The target here is Prp from an Erysipelotrichaceae bacterium, a cysteine protease that trims a ribosomal protein. The sequence below may be only one domain of it.

Target sequence: MVQVVVVRDVDSIMIIKISGHANAGPKGSDLVCASISSIATGALNALDAAYPEDVELSLTEIPDAVIEIKVLQNHQNLQALLRMLYIQIQTLAENQSKYITIKEV

The binder is an 89-residue helical minibinder, and this is where it began.

Starting design: GESLAELMERIADSEEAREFFEEAIRTAEERGLSEEFIDELRAILRFFEETGEEEAAAMAFEISARREGDPATREFLEEMKERARRRAQ

In silico complex, binder last:
Amino acid sequence: MVQVVVVRDVDSIMIIKISGHANAGPKGSDLVCASISSIATGALNALDAAYPEDVELSLTEIPDAVIEIKVLQNHQNLQALLRMLYIQIQTLAENQSKYITIKEV
Amino acid sequence: GESLAELMERIADSEEAREFFEEAIRTAEERGLSEEFIDELRAILRFFEETGEEEAAAMAFEISARREGDPATREFLEEMKERARRRAQ
Repeated sequence: MVQVVVVRDVDSIMIIKISGHANAGPKGSDLVCASISSIATGALNALDAAYPEDVELSLTEIPDAVIEIKVLQNHQNLQALLRMLYIQIQTLAENQSKYITIKEV
Repeated sequence: GESLAELMERIADSEEAREFFEEAIRTAEERGLSEEFIDELRAILRFFEETGEEEAAAMAFEISARREGDPATREFLEEMKERARRRAQ
């Protein structure tokens, strides 16, 4: 199961954390894991390129892969990128609800 | 000053973190803070119990408290940060 944790301040996304494994197929053929990895990696690269001082980006690989995006300096352009990421995750979760859960606080 | 999330990161025990959130709810009730805010704290505790996500819960707590904006809730937040600091000892 992939767990996506989202912390909000009203409509602003302040944390997105992605962790766990989909287990939606054999290693190398797990399309759910491949999809979430592509989405997350693209978002990390875009955020690092655009607003490296406005976010804290982390990737932990042991014991399990964890990706965390934490807002340091909030603004509308950053939120546009975060909302795009969220919508991509939400879209995948709607089609793969057995493998992806989103928890929001 | 330190964020609540930073202070609570130093609390190594998830049971102690749960007790902190319970203490915060009791203190908010005793001080007569708004029921809407107290309900948010209850939702944060439930989220923590379901997920174990201490950093996210602590950040949500501080966000909710700052959104209230009134002096009593500001004072409450600073007191709870001091209590978190003591638990981290």

The site is mostly strand. The target offers greasy side chains (V5, V7, M14, I15, V105) with charged ones among them: K17, K70 and K103 are positive, D9 and E68 negative. The starting binder covered it with helix 3, helix 4 and the loop between. Its F47 and M59 sat on greasy patches, while E53, E55 and R67 made salt bridges to K17, K70 and D9.

Everything below, structures and outcomes alike, comes from computation; nobody has measured binding in an assay. Each design was made from the running best and replaced it only if it was predicted to do better.

## Design 1: position 47

The mutation was F to L at position 47, in helix 3. This variant's affinity probably sinks far below the running best, so the start was kept. F47 had rested on the target's V5, K103 and V105; with L47, the model found no placement it trusted. Leucine is greasy too but lacks the ring, and the contacts alone don't explain so large a drop.

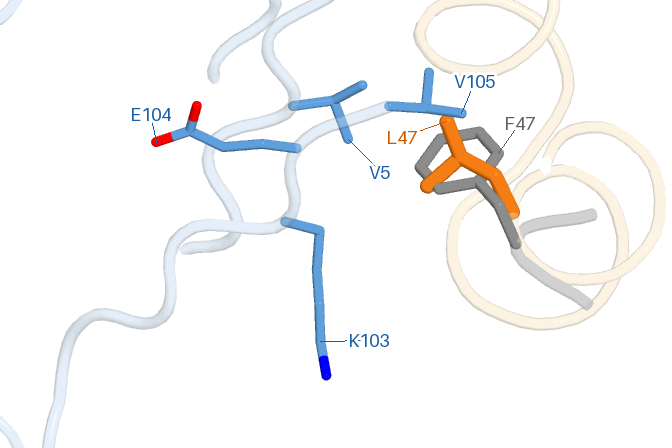
F to L at position 47, laid onto the earlier design's pose, with the old side chain gray, the new one orange and target residues V5, K103, E104 and V105 blue. The close-ups each come from a single predicted structure, whose polar contacts are dashed; the text follows the consensus of the predictions, so the two can differ.

## Design 2: positions 55, 56, 59 and 63

Four helix 4 mutations came together: E to Y at position 55, A to G at 56, M to F at 59 and I to V at 63. After them, the binder is predicted to hold on to the target much more loosely than the running best does, and the start stayed. E55 had bridged to the target's K70, M59 had covered M14 and I15, and I63 had touched D9 and M14. No reliable pose replaced these. Losing the negative charge near K70 may have hurt, but the four can't be separated.

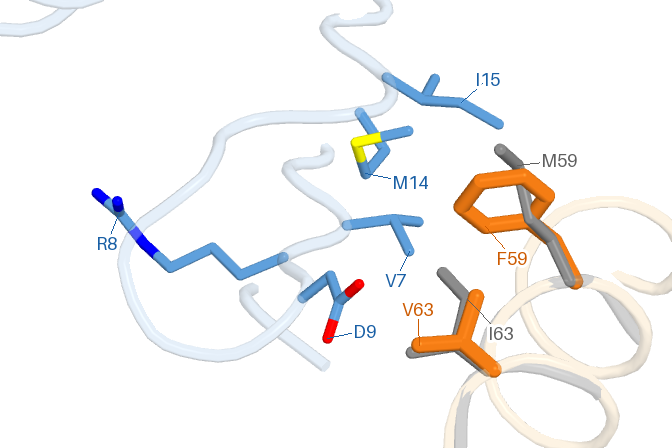
M to F at position 59 and I to V at position 63, laid onto the earlier design's pose, near target residues V7, R8, D9, M14 and I15.

## Design 3: positions 44, 56, 63 and 69

The set was I to V at position 44, A to D at 56, I to F at 63 and G to N at 69. Together they seem to diminish affinity severely, and the start was kept again. A56 had only grazed the target's V5, V7 and V105, I44 had grazed V105, and G69 had no steady contact. The new interface couldn't be modelled with confidence. One plausible problem is a charged aspartate facing valines, though any of the four could be to blame.

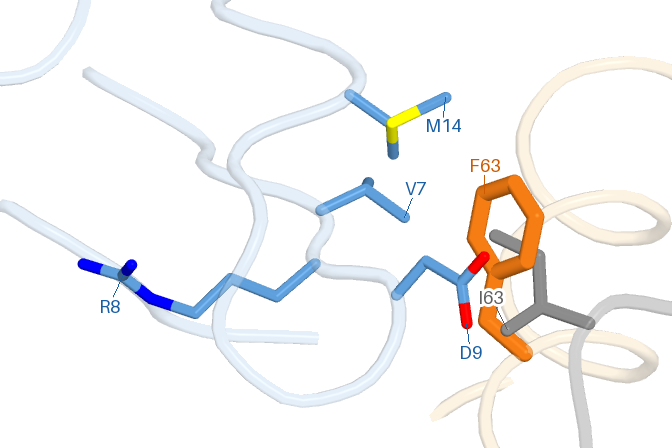
I to F at position 63, with target residues V7, R8, D9 and M14.

## Design 4: position 40

This was a single charge swap in helix 3, E to K at position 40. The variant's predicted grip on the target is tighter than before, and it became the running best. Neither E40 nor K40 made a steady contact with the target. The changes were elsewhere: the binder's E50 now bridged to K103, and T51 also reached Q3. How residue 40 brought that about isn't visible in the contacts.

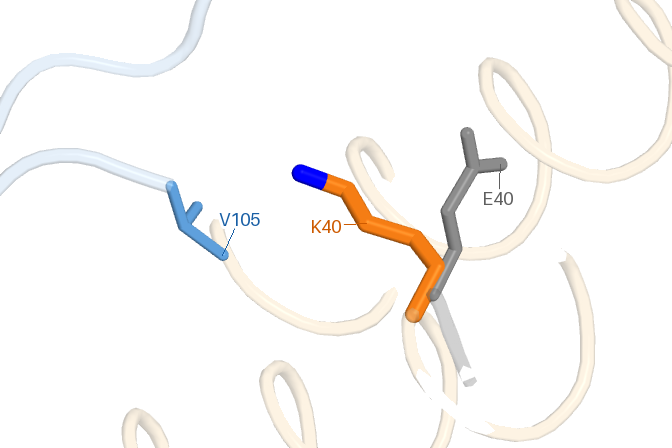
E to K at position 40, with target residue V105.

## Design 5: positions 44, 47, 50 and 63

Next came I to N at position 44, F to V at 47, E to N at 50 and I to R at 63. With these in place, the binder is predicted to underperform the running best by a wide margin, so the design with K40 carried on. F47 had covered the target's V5, K103 and V105, E50 had bridged to K103, and I63 had touched D9. The variant's pose was too uncertain to read. Asparagine has no charge to offer K103, which may be part of the loss.

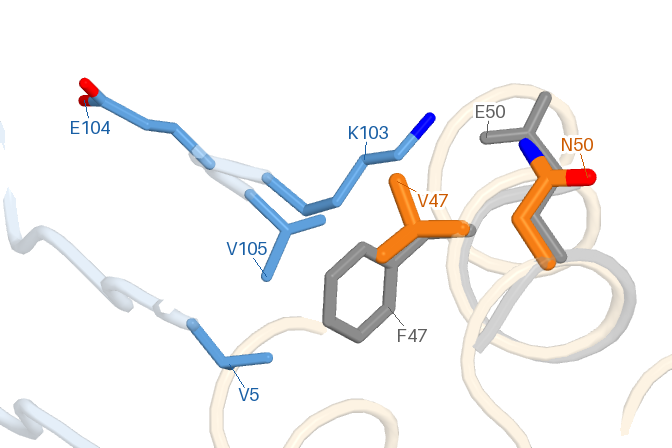
F to V at position 47 and E to N at position 50, laid onto the earlier design's pose, near target residues V5, K103, E104 and V105.

## Design 6: positions 47, 51, 59 and 63

The mutations were F to L at position 47, T to V at 51, M to T at 59 and I to L at 63. Given these, the variant is expected to fall far short of the running best in binding the target, and it was dropped. M59 had reached the target's V7, M14 and I15, and T51 had touched Q3 and K103. No dependable contacts took their place. Threonine is shorter and more polar than methionine, so it probably covers that greasy patch less well.

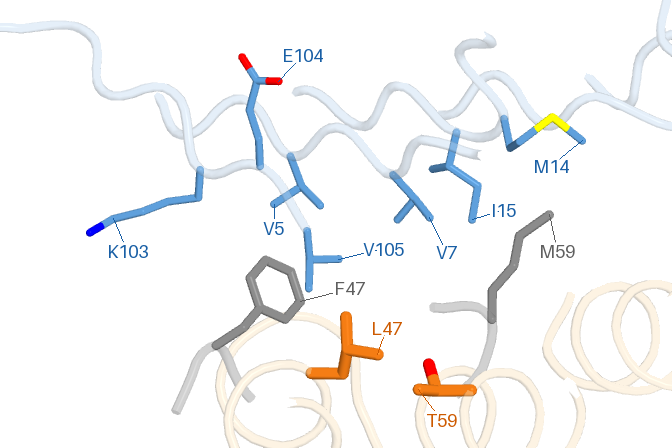
F to L at position 47 and M to T at position 59, laid onto the earlier design's pose, near target residues V5, V7, M14, I15, K103, E104 and V105.

## Design 7: positions 53, 55, 60 and 67

This one combined E to A at position 53, E to R at 55, A to R at 60 and R to Y at 67. Its affinity probably sinks far below the running best, which stayed as it was. All three of the original salt bridges were affected: E53 with the target's K17, E55 with K70 and R67 with D9. The model had no firm pose to offer instead. Arginine at 55 would put like charge near K70, a likely contributor.

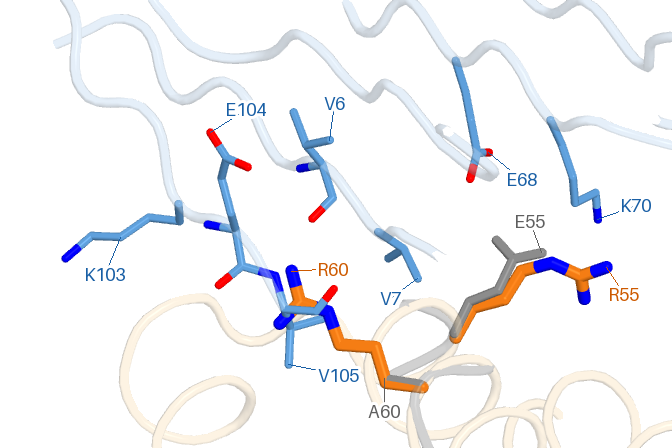
A to R at position 60 and E to R at position 55, laid onto the earlier design's pose, near target residues V6, V7, E68, K70, K103, E104 and V105.

## Design 8: positions 47, 51, 59 and 63

Here the changes were F to A at position 47, T to S at 51, M to Q at 59 and I to F at 63. After them, the binder is predicted to hold on far more loosely than the running best does, and nothing was carried forward. F47 and M59 had supplied much of the greasy contact, to the target's V5 and V105 and to V7, M14 and I15. The new binding mode stayed unresolved. Alanine is small and glutamine polar, so both probably suit those surfaces poorly.

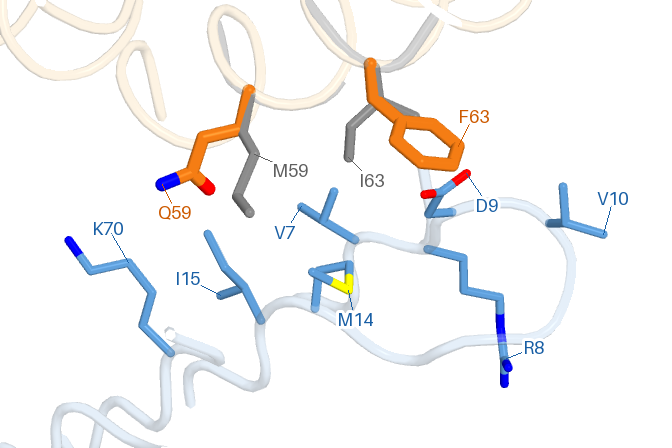
M to Q at position 59 and I to F at position 63, laid onto the earlier design's pose, near target residues V7, R8, D9, V10, M14, I15 and K70.

## Design 9: positions 47, 51, 56 and 60

The group was F to S at position 47, T to V at 51, A to S at 56 and A to H at 60. Together they seem to diminish affinity badly, leaving the running best in place. F47 had sat on the target's V5, K103 and V105, and A60 on V105. The model couldn't say with confidence what replaced them. Serine is small and polar, a doubtful substitute for phenylalanine beside valines.

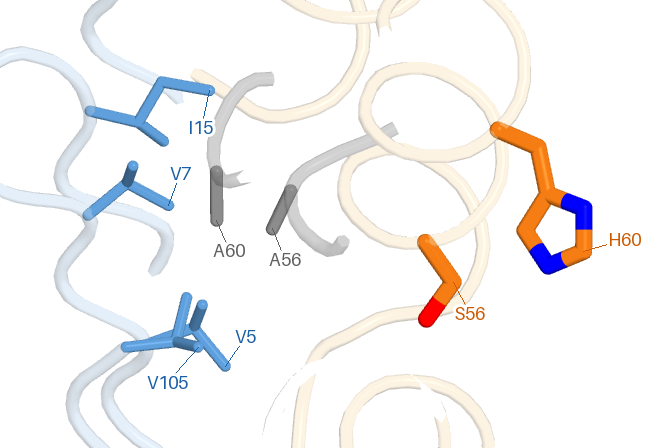
A to H at position 60 and A to S at position 56, laid onto the earlier design's pose, near target residues V5, V7, I15 and V105.

## Design 10: position 71

A single mutation, P to E at position 71 in helix 5. The variant's predicted grip on the target is no tighter or looser than before, so the running best didn't change. Neither P71 nor E71 made a steady contact with the target, which fits a neutral result.

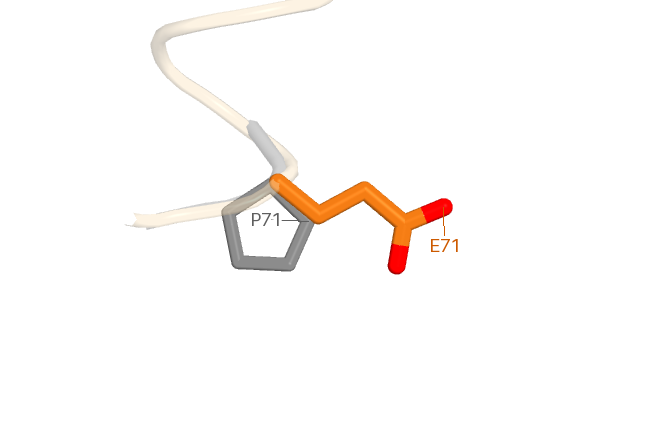
P to E at position 71, with no target residue close enough to be drawn.

## Design 11: positions 47, 56, 64 and 71

This design had F to L at position 47, A to M at 56, S to A at 64 and P to E at 71. With all four in place, the binder is predicted to outperform the running best, and it took over that role. L47 kept F47's contacts with the target's V5, K103 and V105. M56 went well beyond A56's light touch, covering V5, V7, I15 and K17. Positions 64 and 71 stayed clear of the target. The longer greasy side chain at 56 probably helped, but the gain belongs to the set.

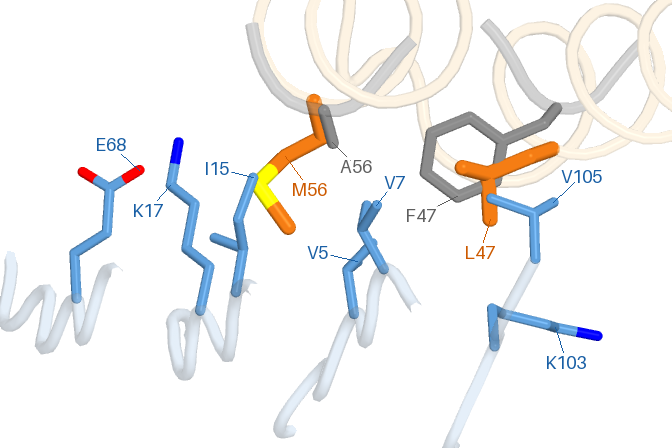
F to L at position 47 and A to M at position 56, with target residues V5, V7, I15, K17, E68, K103 and V105.

## Design 12: position 55

One mutation, E to M at position 55. The variant is expected to fall far short of the running best in binding the target, so E55 stayed. E55 had bridged to the target's K70 despite sitting close to the like-charged E68. M55 gave no trustworthy pose. Methionine carries no charge, so it can't keep that salt bridge, and losing it probably cost more than easing the repulsion gained.

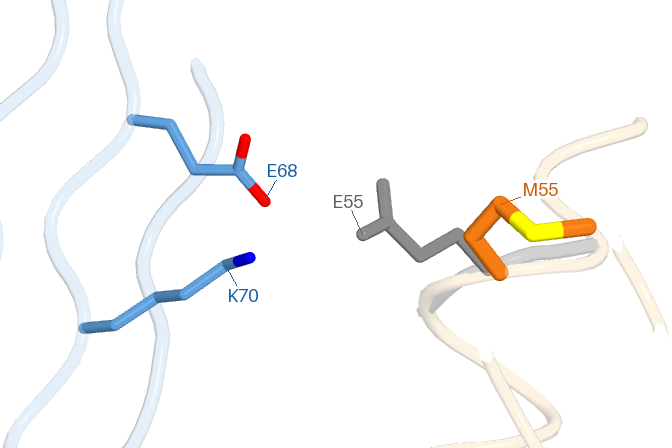
E to M at position 55, laid onto the earlier design's pose, near target residues E68 and K70.

## Design 13: positions 43, 53, 63 and 67

The changes were A to L at position 43, E to K at 53, I to Y at 63 and R to N at 67. This variant's affinity probably sinks far below the running best, which was kept. E53 had bridged to the target's K17 and R67 to D9, while A43 had only grazed V105. The replacement contacts were too unsure to describe. Lysine at 53 would set positive against positive at K17, one likely fault among four changes.

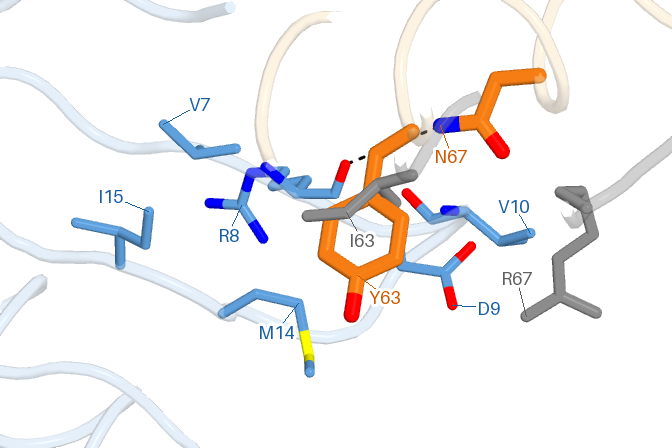
I to Y at position 63 and R to N at position 67, with target residues V7, R8, D9, V10, M14 and I15.

## Design 14: position 50

A lone mutation, E to A at position 50. After it, the binder is predicted to hold on to the target much more loosely than the running best does, so E50 remained. E50 had made a salt bridge with the target's K103. Uncharged alanine can't, and the model lost confidence in the whole pose. That lost charge pair is the likeliest reason.

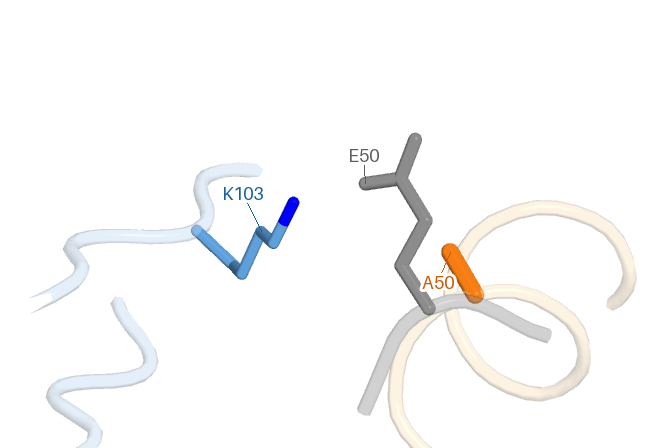
E to A at position 50, with target residue K103.

## Design 15: positions 43, 47, 60 and 67

This set was A to V at position 43, L to I at 47, A to F at 60 and R to Y at 67. It seems to diminish affinity heavily, and the running best held. L47 had covered the target's V5, K103 and V105, A60 had touched V7, and R67 had bridged to D9. No settled interface emerged. Tyrosine lacks arginine's positive charge, which may matter beside D9.

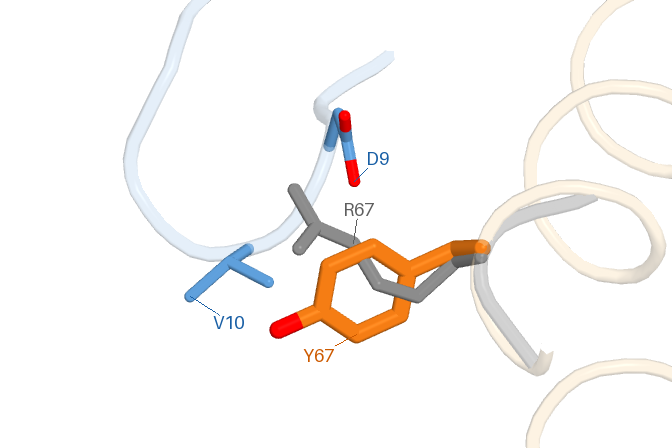
R to Y at position 67, laid onto the earlier design's pose, near target residues D9 and V10.

## Design 16: positions 43, 47, 53 and 67

The mutations were A to I at position 43, L to Q at 47, E to H at 53 and R to V at 67. The variant's predicted grip on the target is far looser than before, and it was set aside. L47's greasy contacts and the salt bridges from E53 to the target's K17 and from R67 to D9 were all put at risk, with no credible pose in return. Polar glutamine probably suits the valines at 47 less well than leucine.

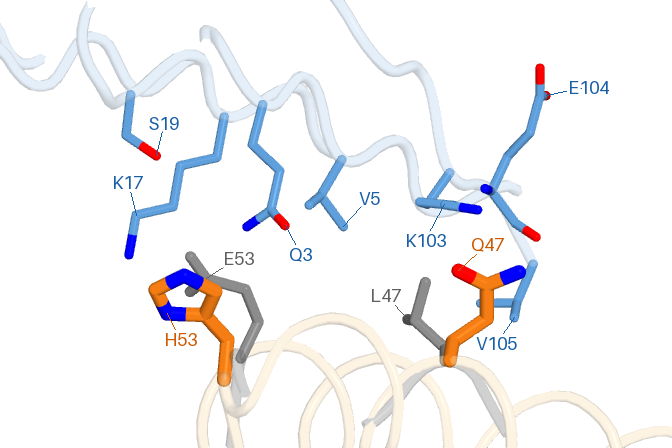
L to Q at position 47 and E to H at position 53, laid onto the earlier design's pose, near target residues Q3, V5, K17, S19, K103, E104 and V105.

## Design 17: position 56

A single mutation, M to Y at position 56. With it in place, the binder is predicted to underperform the running best by a long way, so M56 stayed. M56 had covered the target's V5, V7, I15 and K17. Y56 kept I15 and K17, moved on to E68 and K70, and formed a hydrogen bond to E68, but it left both valines. I44 also lost V105. The new polar contact probably didn't repay the lost greasy ones.

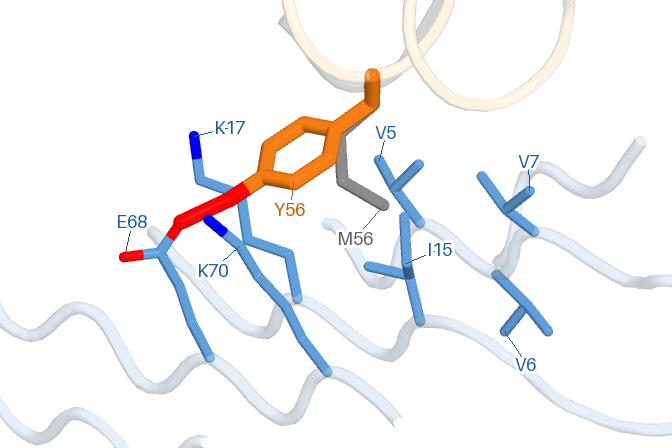
M to Y at position 56, with target residues V5, V6, V7, I15, K17, E68 and K70.

## Design 18: position 56

The same position again, now M to D. The variant is expected to fall far short of the running best in binding the target, and M56 was kept. D56 made a salt bridge with the target's K17 but gave up V5, V7 and I15, and it sat near the like-charged E68. Elsewhere, I44 lost V105 and T51 lost V5. Aspartate is short and charged, so one salt bridge probably couldn't make up for the greasy contact.

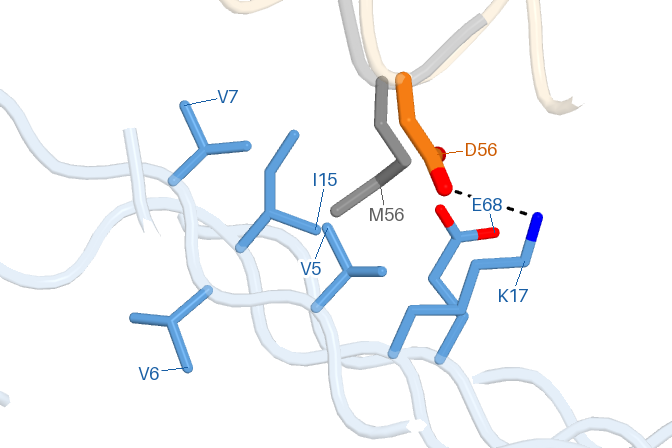
M to D at position 56, with target residues V5, V6, V7, I15, K17 and E68.

## The final design

Design 11 finished as the overall best, and is predicted to bind far better than the start. It carries K40, L47, M56, A64 and E71.

Final sequence: GESLAELMERIADSEEAREFFEEAIRTAEERGLSEEFIDKLRAILRLFEETGEEEMAAMAFEIAARREGDEATREFLEEMKERARRRAQ

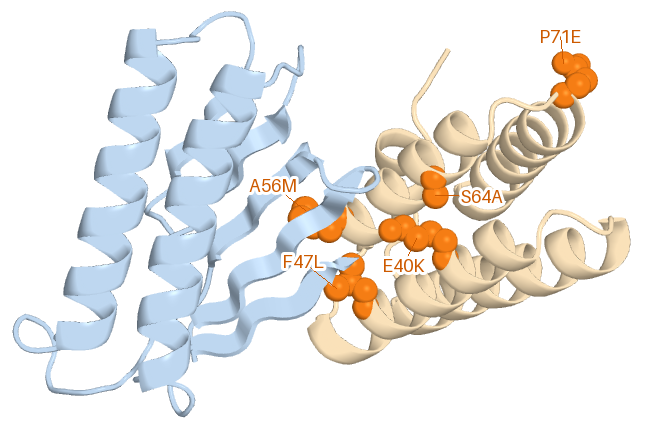
The whole final complex, target pale blue and binder pale orange, with the side chains that differ from the start as orange spheres.

## What this target wants from a binder

The predictions favor a greasy center held by well-placed charges. Position 56 has the clearest case for a long, flexible, greasy side chain: methionine lies across the target's V5, V7, I15 and K17, and tyrosine and aspartate each failed there alone. Position 47 wants a large greasy residue against V5 and V105. Phenylalanine and leucine both appeared in good designs, yet leucine alone sank the start, so its neighbors seem to matter.

Among the charges, keep glutamate at 50 for K103 and at 55 for K70, since a single uncharged replacement at either was predicted to be very costly. Glutamate at 53 for K17 and arginine at 67 for D9 look worth keeping too, but they were only ever changed in groups. The same doubt covers M59, I63, T51 and A60, where no substitution appeared in an improved design.

Away from the contacts, lysine beat glutamate at position 40 for reasons the interface doesn't show, and position 71 tolerated glutamate. What to avoid, as far as the predictions go, is trading greasy cover over the valines for a single polar contact, or removing the negative charges that face K70 and K103.